# Minibinder variants against a Clavibacter SGNH esterase domain protein

The target was the SGNH hydrolase-type esterase domain-containing protein from Clavibacter.

Target sequence: MPARRMARGALGALAAVLLLAGCTSAPQPAPTATEGEPAPGASATTAPEDMVRIVVMGDSNTNGFVGTLPQGIDQGMAYVDYVVGDPLTFAGGWGTDGATSTVMAANTPTVEDVDVALIMIGTNNRIAGVPDTQLDADILQTVEKLAPKETVILGIPPQNASPETPPEVNAHLEEFAGAQGYHFFNPWKNLTNKDMKWRTEFFRDGIHTNMTGYKLMGAEVRKYVRTEVLADSAQK

Starting binder: MKKIMEKIIEVDGLRFLLEVHRAMIGEEILFFAEVYDLDEDEKELDGASIIVEVEGEKYKLTVFKYGDGYEAALLELK

Modelled complex:
């Protein structure tokens, strides 16, 4: 049963529309700031202590068009910007071009009170010759450092030069996630054609997607978290 | 996807033709932006934003230089 439809039921038609809360979250530009008091009643409808704190970990498909996460979020340039939204909030993460699972594990930050960790890793492991047993160990170390309430292993995207590889890695990751009691979700299915390559409209270079693709897959991840992950958490 | 909006915008001193496309993903409506440079200046643009309205809702449009051109992202204001 769709557990709560929390995102929908909680918000109603216009509940999400407060004010330009995003403007005050702009990281750097000194707000033009003194323009008008912030609107009364703050931006989010969910109290800060009740927000669902999301951490993302990964490689170039996690940092997207920014350099290294967590810098540069809230500009729509990384998929997590399309995952967050009341009640989901960005609490931290790490992702950089070329990262293997081992580099990810070594760079995993300490973050307080992680509700959901989204881990998307493995693309560079096969290229670098890192075996799946090391991939598993590195994910376990990452999860141990983050101590999240829920872990979601995300599938890796298509690779046009080796289209059989992502399905193999994803089958392994799904089995691993099941054995650990983690969630597994492949957000790339709608961006992938029948030959296991990128669909033309989402193609960029054969390993990464374009902005349309990151927005689409980020929305799929948000839907999965809201409908599958938070429903399970509410039952605990 | 269906194009639903086309307008000239200015971001950080540069002019672009903005196109916004609409798609349905399940029950969700998503908007996607494309920008086309109207000036000859090749300015670095790491992510400069303006507010745009799409179908009655406000969005943060971020434009940044990528490769030989510019990319755009629409982020719903919360």
């Amino acid at each position: 049963m769709p557990a709560r439809r929390m995102a929908r039921g909680a918000l109603g038609a216009l509940a999400a529309v407060l004010l330009l809360a995003g403007c005050t979250s702009a990281p750097q530009p000194a707000p033009t700031a003194t323009e008008g008091e912030p609107a009364p009643g703050a931006s989010a409808t969910t109290a800060p202590e009740d927000m669902v704190r999301i951490v993302v970990m990964g490689d170039s498909n996690t940092n997207g068009f920014v350099g290294t996460l967590p810098q540069g979020i809230d500009q729509g340039m990384a998929y997590v910007d399309y995952v967050v939204g009341d009640p989901l909030t960005f609490a931290g993460g790490w992702g950089t071009d070329g990262a293997t699972s081992t580099v990810m594990a070594a760079n995993t930050p300490t973050v307080e009170d992680v509700d959901v960790a989204l881990i998307m890793i493995g693309t560079n492991n096969r290229i670098a010759g890192v075996p799946d047993t090391q991939l598993d160990a590195d994910i376990l170390q990452t999860v141990e450092k983050l101590a999240p309430k829920e872990t979601v292993i995300l599938g890796i995207p298509p690779q046009n030069a080796s289209p059989e590889t992502p399905p193999e890695v994803n089958a392994h990751l799904e089995e691993f996630a099941g054995a650990q009691g983690y969630h597994f979700f492949n957000p790339w299915k709608n961006l992938t054609n029948k030959d296991m390559k990128w669909r033309t409209e989402f193609f960029r270079d054969g390993i990464h997607t374009n902005m349309t693709g990151y927005k689409l897959m980020g929305a799929e991840v948000r839907k999965y978290v809201r409908t599958e992950v938070l429903a399970d958490s509410a039952q605990k | 996807m269906k194009k639903i909006m086309e307008k000239i915008i200015e971001v950080d001193g540069l002019r672009f033709l903005l196109e916004v496309h609409r798609a349905m993903i399940g029950e969700e409506i998503l908007f996607f932006a494309e920008v086309y440079d109207l000036d000859e200046d090749e300015k670095e643009l790491d992510g400069a934003s303006i507010i745009v309205e799409v179908e009655g809702e406000k969005y943060k449009l971020t434009v940044f230089k990528y490769g030989d051109g510019y990319e755009a992202a629409l982020l719903e204001l919360k």

Nothing was assayed: all structures and effects on binding were model predictions.

## Step 1: Y66D

Binder Y66, on strand 5, lay against target F65 and R204 and hydrogen-bonded to the arginine. Mutating it to aspartate left predicted affinity about level, so the starting design remained the incumbent.

D66 kept the F65 contact and formed a salt bridge with R204, while the pose shifted and binder T62 lost its packing against target Q75. The gain and loss may have cancelled.

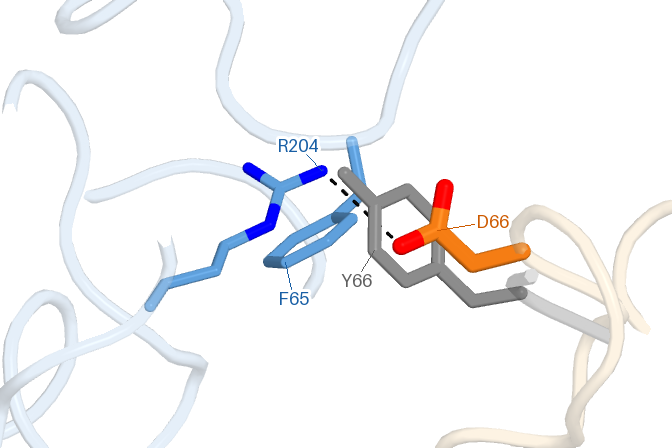
Y66D beside target F65 and R204, with the old side chain gray, the new one orange and target residues blue. Each close-up shows one of several predicted models, with close polar atoms joined by dashes; the text follows the consensus of the predictions, so the two can differ.

## Step 2: F31I

Isoleucine replaced binder F31, a strand 3 residue with a backbone hydrogen bond to target K215. The modelled interaction got stronger, and the variant became the incumbent.

I31 made the same bond, but the binder adopted a different pose. The contact itself did not explain the gain; possibly a β-branched side chain suited the strand better.

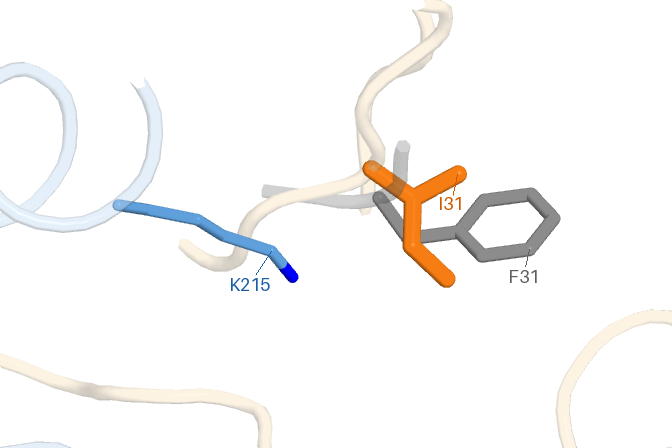
F31I near target K215, with the old binder laid onto the new pose.

## Step 3: E28Q

On strand 3, binder E28 touched target L216 and sat close to the like charge of target E220. Its glutamine variant outperformed the incumbent in silico and was carried forward.

In a shifted pose, Q28 contacted target L216, A219 and E220 and hydrogen-bonded to the A219 backbone, while binder L75 gained contact with target G76. The neutral amide probably relieved repulsion while preserving the side chain's reach.

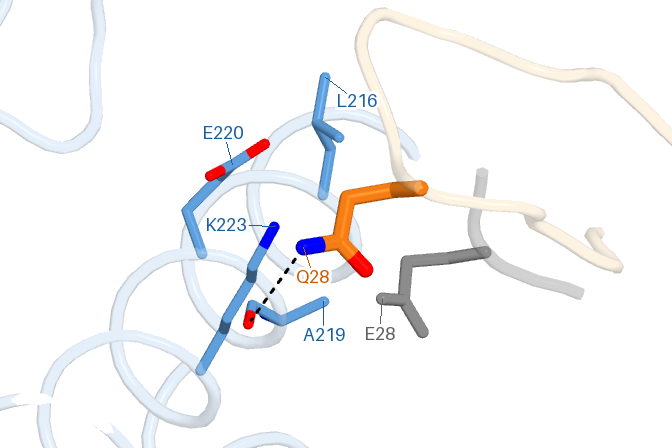
E28Q with target L216, A219, E220 and K223.

## Step 4: I25K

Binder I25, which rested against target F202 and L216 from strand 2, was changed to lysine. The mutation was expected to reduce affinity sharply and was dropped.

The variant could not be placed reliably. A likely cause was the cost of pushing a charged group against two hydrophobic side chains.

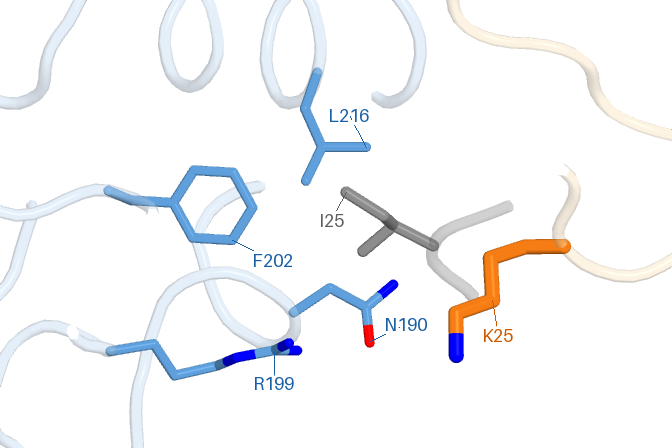
I25K laid onto the earlier pose, with target N190, R199, F202 and L216.

## Step 5: F64I and K65Y

Two neighbors on binder strand 5 changed together: F64, which contacted target M77 and M211, and K65, which had no consistent partner. The pair underperformed badly in silico, leaving the incumbent in place.

No dependable pose emerged, so the loss could not be traced to a contact or assigned to either mutation.

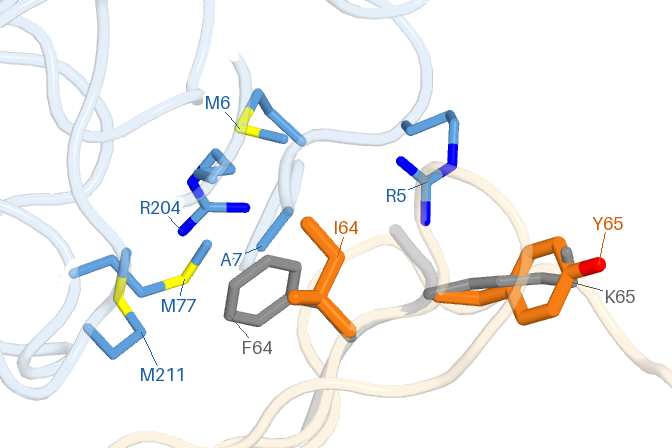
F64I and K65Y laid onto the earlier pose, with target residues including M77, R204 and M211.

## Step 6: I31V and F64V

Valine replaced both binder I31, with its backbone bond to target K215, and binder F64, which lay against target M77 and M211. Together the mutations were expected to enhance affinity, and this variant became the incumbent.

V31 retained the backbone bond. As the pose shifted, V64 kept both methionines and added target F65, which binder E71 also reached. Smaller side chains may have let the sheet settle closer, although neither mutation was tested alone.

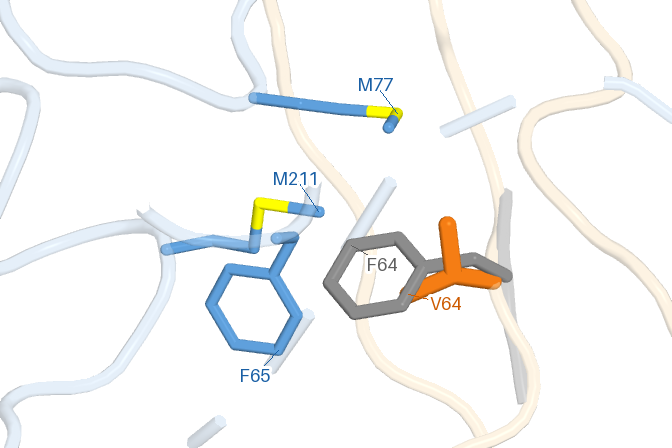
F64V with target F65, M77 and M211, the old binder laid onto the new pose.

## Step 7: E71W and L74A

Both mutations fell on binder strand 6. E71 touched target F65 and M211 and hydrogen-bonded to the M211 backbone, while L74 made a backbone bond to target K215. The modelled interaction got much weaker, and neither change was kept.

The binder's placement became uncertain. Tryptophan may have crowded the site and removed the glutamate's bond, or alanine may have destabilized the strand; the effects could not be separated.

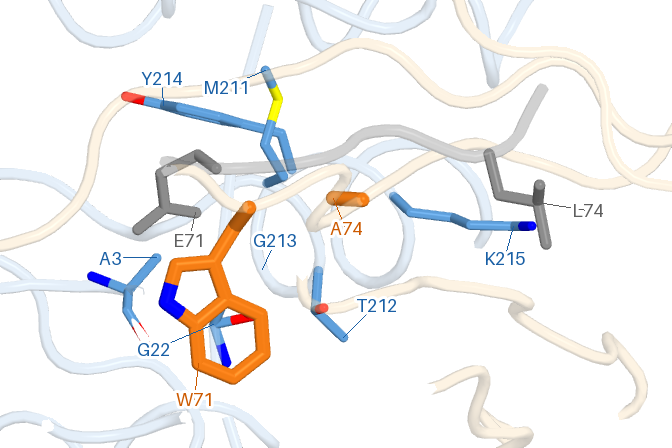
E71W and L74A laid onto the earlier pose, with target residues including M211, T212 and K215.

## Step 8: A72L

Binder A72, on strand 6, only grazed target M211. With leucine there, the design fell far behind the incumbent in silico and was set aside.

L72 still made only marginal contact with M211, and the pose was different. The added bulk may have disturbed how the binder sat without supplying useful packing.

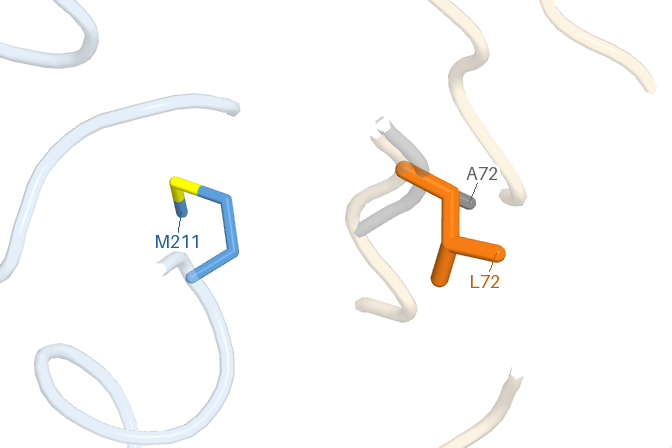
A72L beside target M211.

## Step 9: A72R

The same binder alanine, at the fringe of target M211, was next mutated to arginine. Predicted affinity dropped steeply, so A72 stayed.

This variant had no trustworthy pose. Since both a hydrophobic and a charged replacement fared poorly, size seemed a likelier cause than charge alone.

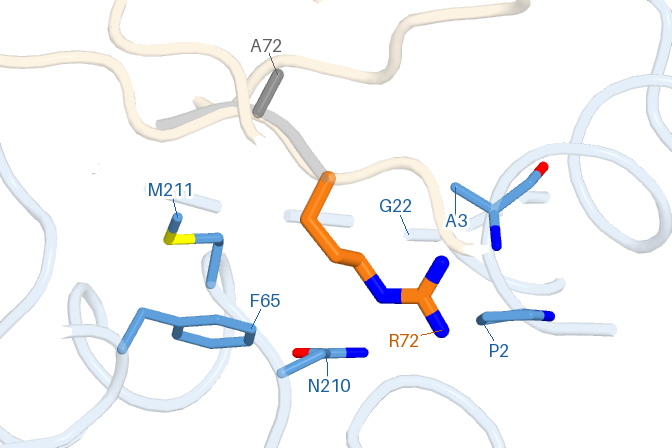
A72R laid onto the earlier pose, with target residues including F65, N210 and M211.

## Step 10: A73I

Isoleucine replaced binder A73, which sat on strand 6 against target G76 and M211. The variant underperformed by a wide margin in silico and was discarded.

I73 added target M77, and binder Y66 gained a hydrogen bond to target R204. However, in the shifted pose binder K60 and T62 lost their bonds to the backbone of target D74 and Q75, and T62 no longer lay against Q75. The larger residue probably wedged the sheet away from that loop.

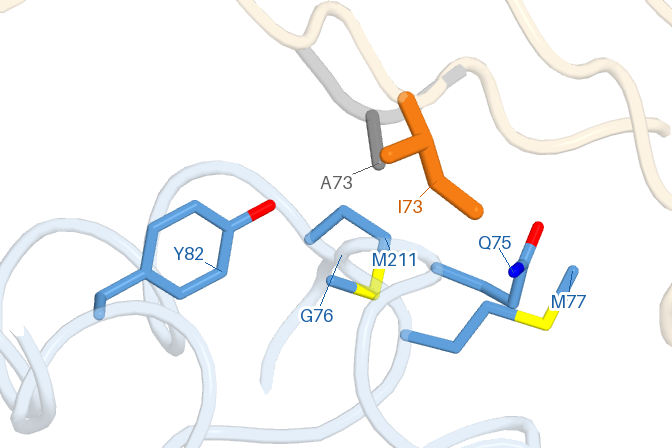
A73I with target Q75, G76, M77, Y82 and M211.

## Step 11: D46M

Binder D46, a loop residue that brushed target M77, became methionine. The modelled interaction was essentially unchanged, and the incumbent stood.

M46 found no lasting partner. With a shift in pose, binder K60 gained packing against target Q75 and binder V64 lost target F65, perhaps an even trade.

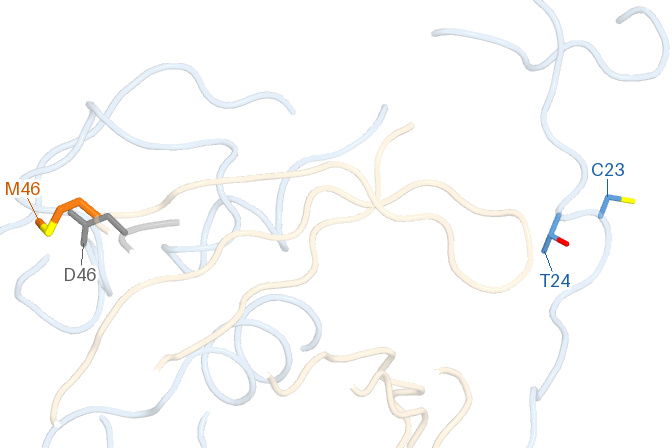
D46M with target C23 and T24.

## Step 12: V64M and Y66W

Two residues on binder strand 5 were enlarged: V64, which contacted target F65, M77 and M211, and Y66, which contacted target F65 and R204. The combination was expected to reduce affinity greatly and was not retained.

Both new side chains reached target V66, but M64 lost F65. The pose shifted, costing binder T62 its packing against target Q75 and binder E71 its bond to the target M211 backbone. The combined bulk may have displaced these neighbors.

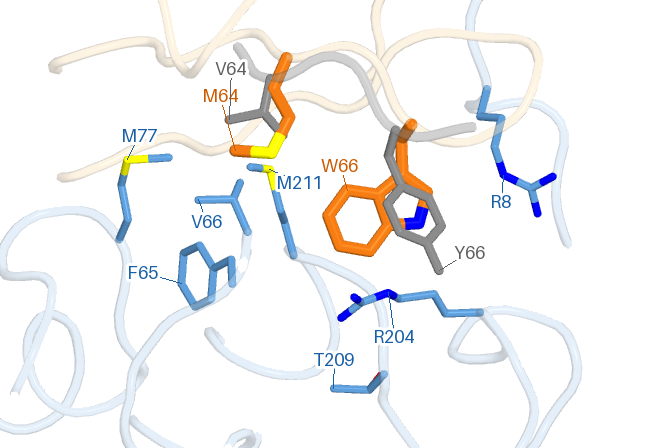
V64M and Y66W with target residues including F65, V66, M77, R204 and M211.

## Step 13: E34M

Binder E34, on strand 3, had no persistent contact with the target. Its methionine variant performed about as well as the incumbent in silico and did not replace it.

Although the pose shifted, M34 also lacked a regular partner, suggesting that this position contributed little to the interface.

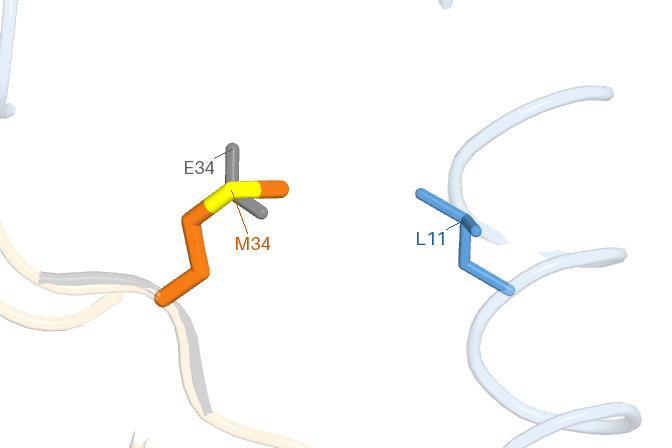
E34M with target L11, the old binder laid onto the new pose.

## Step 14: M1A and D12Q

These mutations altered binder loop residues M1 and D12, neither of which consistently touched the target. The modelled interaction became far weaker, and the incumbent was kept.

The variant had no reliable placement, and the contacts did not explain the loss.

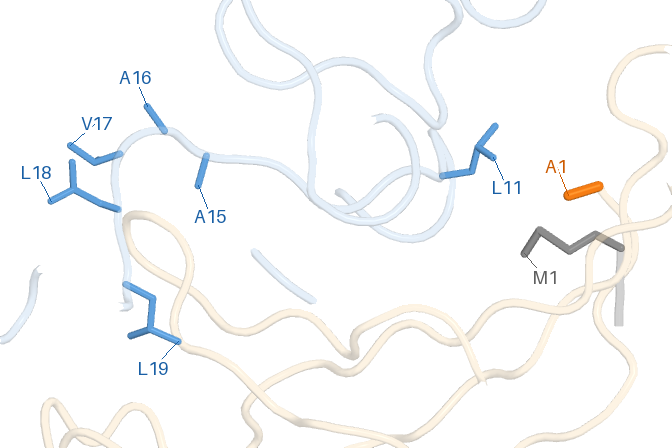
M1A with target L11, A15, A16, V17, L18 and L19.

## Step 15: G69E

Glutamate replaced binder G69, a strand 6 residue in faint contact with target R4. Little change in affinity was expected, and the mutation was not adopted.

In a shifted pose, E69 merely skimmed target R5. No salt bridge appeared, which may be why the added charge brought no benefit.

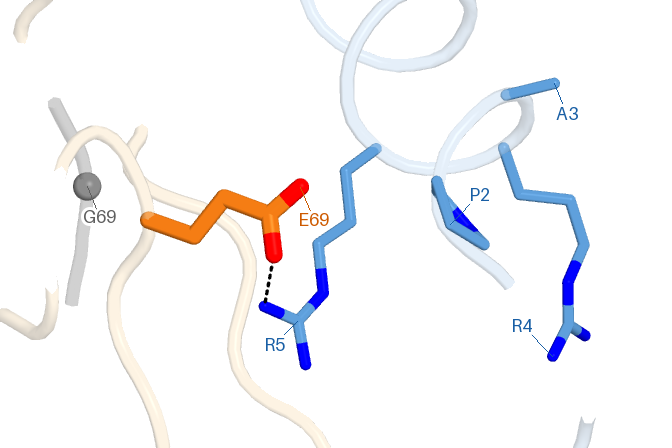
G69E with target P2, A3, R4 and R5.

## Overall result

The best design was the incumbent from step 6, which differed from the start by E28Q, F31V and F64V and far outperformed it in silico. Its interface was predicted with confidence.

Final binder: MKKIMEKIIEVDGLRFLLEVHRAMIGEQILVFAEVYDLDEDEKELDGASIIVEVEGEKYKLTVVKYGDGYEAALLELK

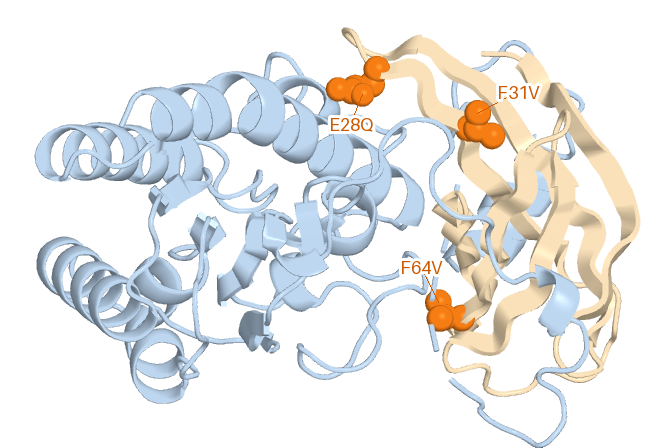
The final complex, with the target pale blue, the binder pale orange and side chains that differ from the start as orange spheres.

## What the predictions favored

The predictions favored compact side chains against the target surface formed by F65, G76, M77 and M211. Valine suited binder position 64, though it arrived together with V31, and alanine outperformed every larger replacement tried at 72 and 73. Binder I25 covered a second hydrophobic patch, target F202 and L216, where lysine was strongly disfavored.

Hydrogen bonds framed this packing. Binder V31 and L74 made backbone bonds to target K215, with β-branched residues favored at 31. Binder K60, T62 and E71 bonded to the backbone of target D74, Q75 and M211, respectively, suggesting that these positions should stay polar. Neutral glutamine was preferred to glutamate at binder position 28, next to target E220, while position 66 accepted tyrosine or aspartate beside target R204.

Single mutations at peripheral binder positions 34, 46 and 69 made little difference, though the paired changes at 1 and 12 showed that residues outside the interface were not always safe to alter. Above all, the predictions argued against charge on the F202 and L216 patch, an acidic residue beside target E220, and added bulk on strands 5 and 6 that won new contacts at the expense of existing hydrogen bonds.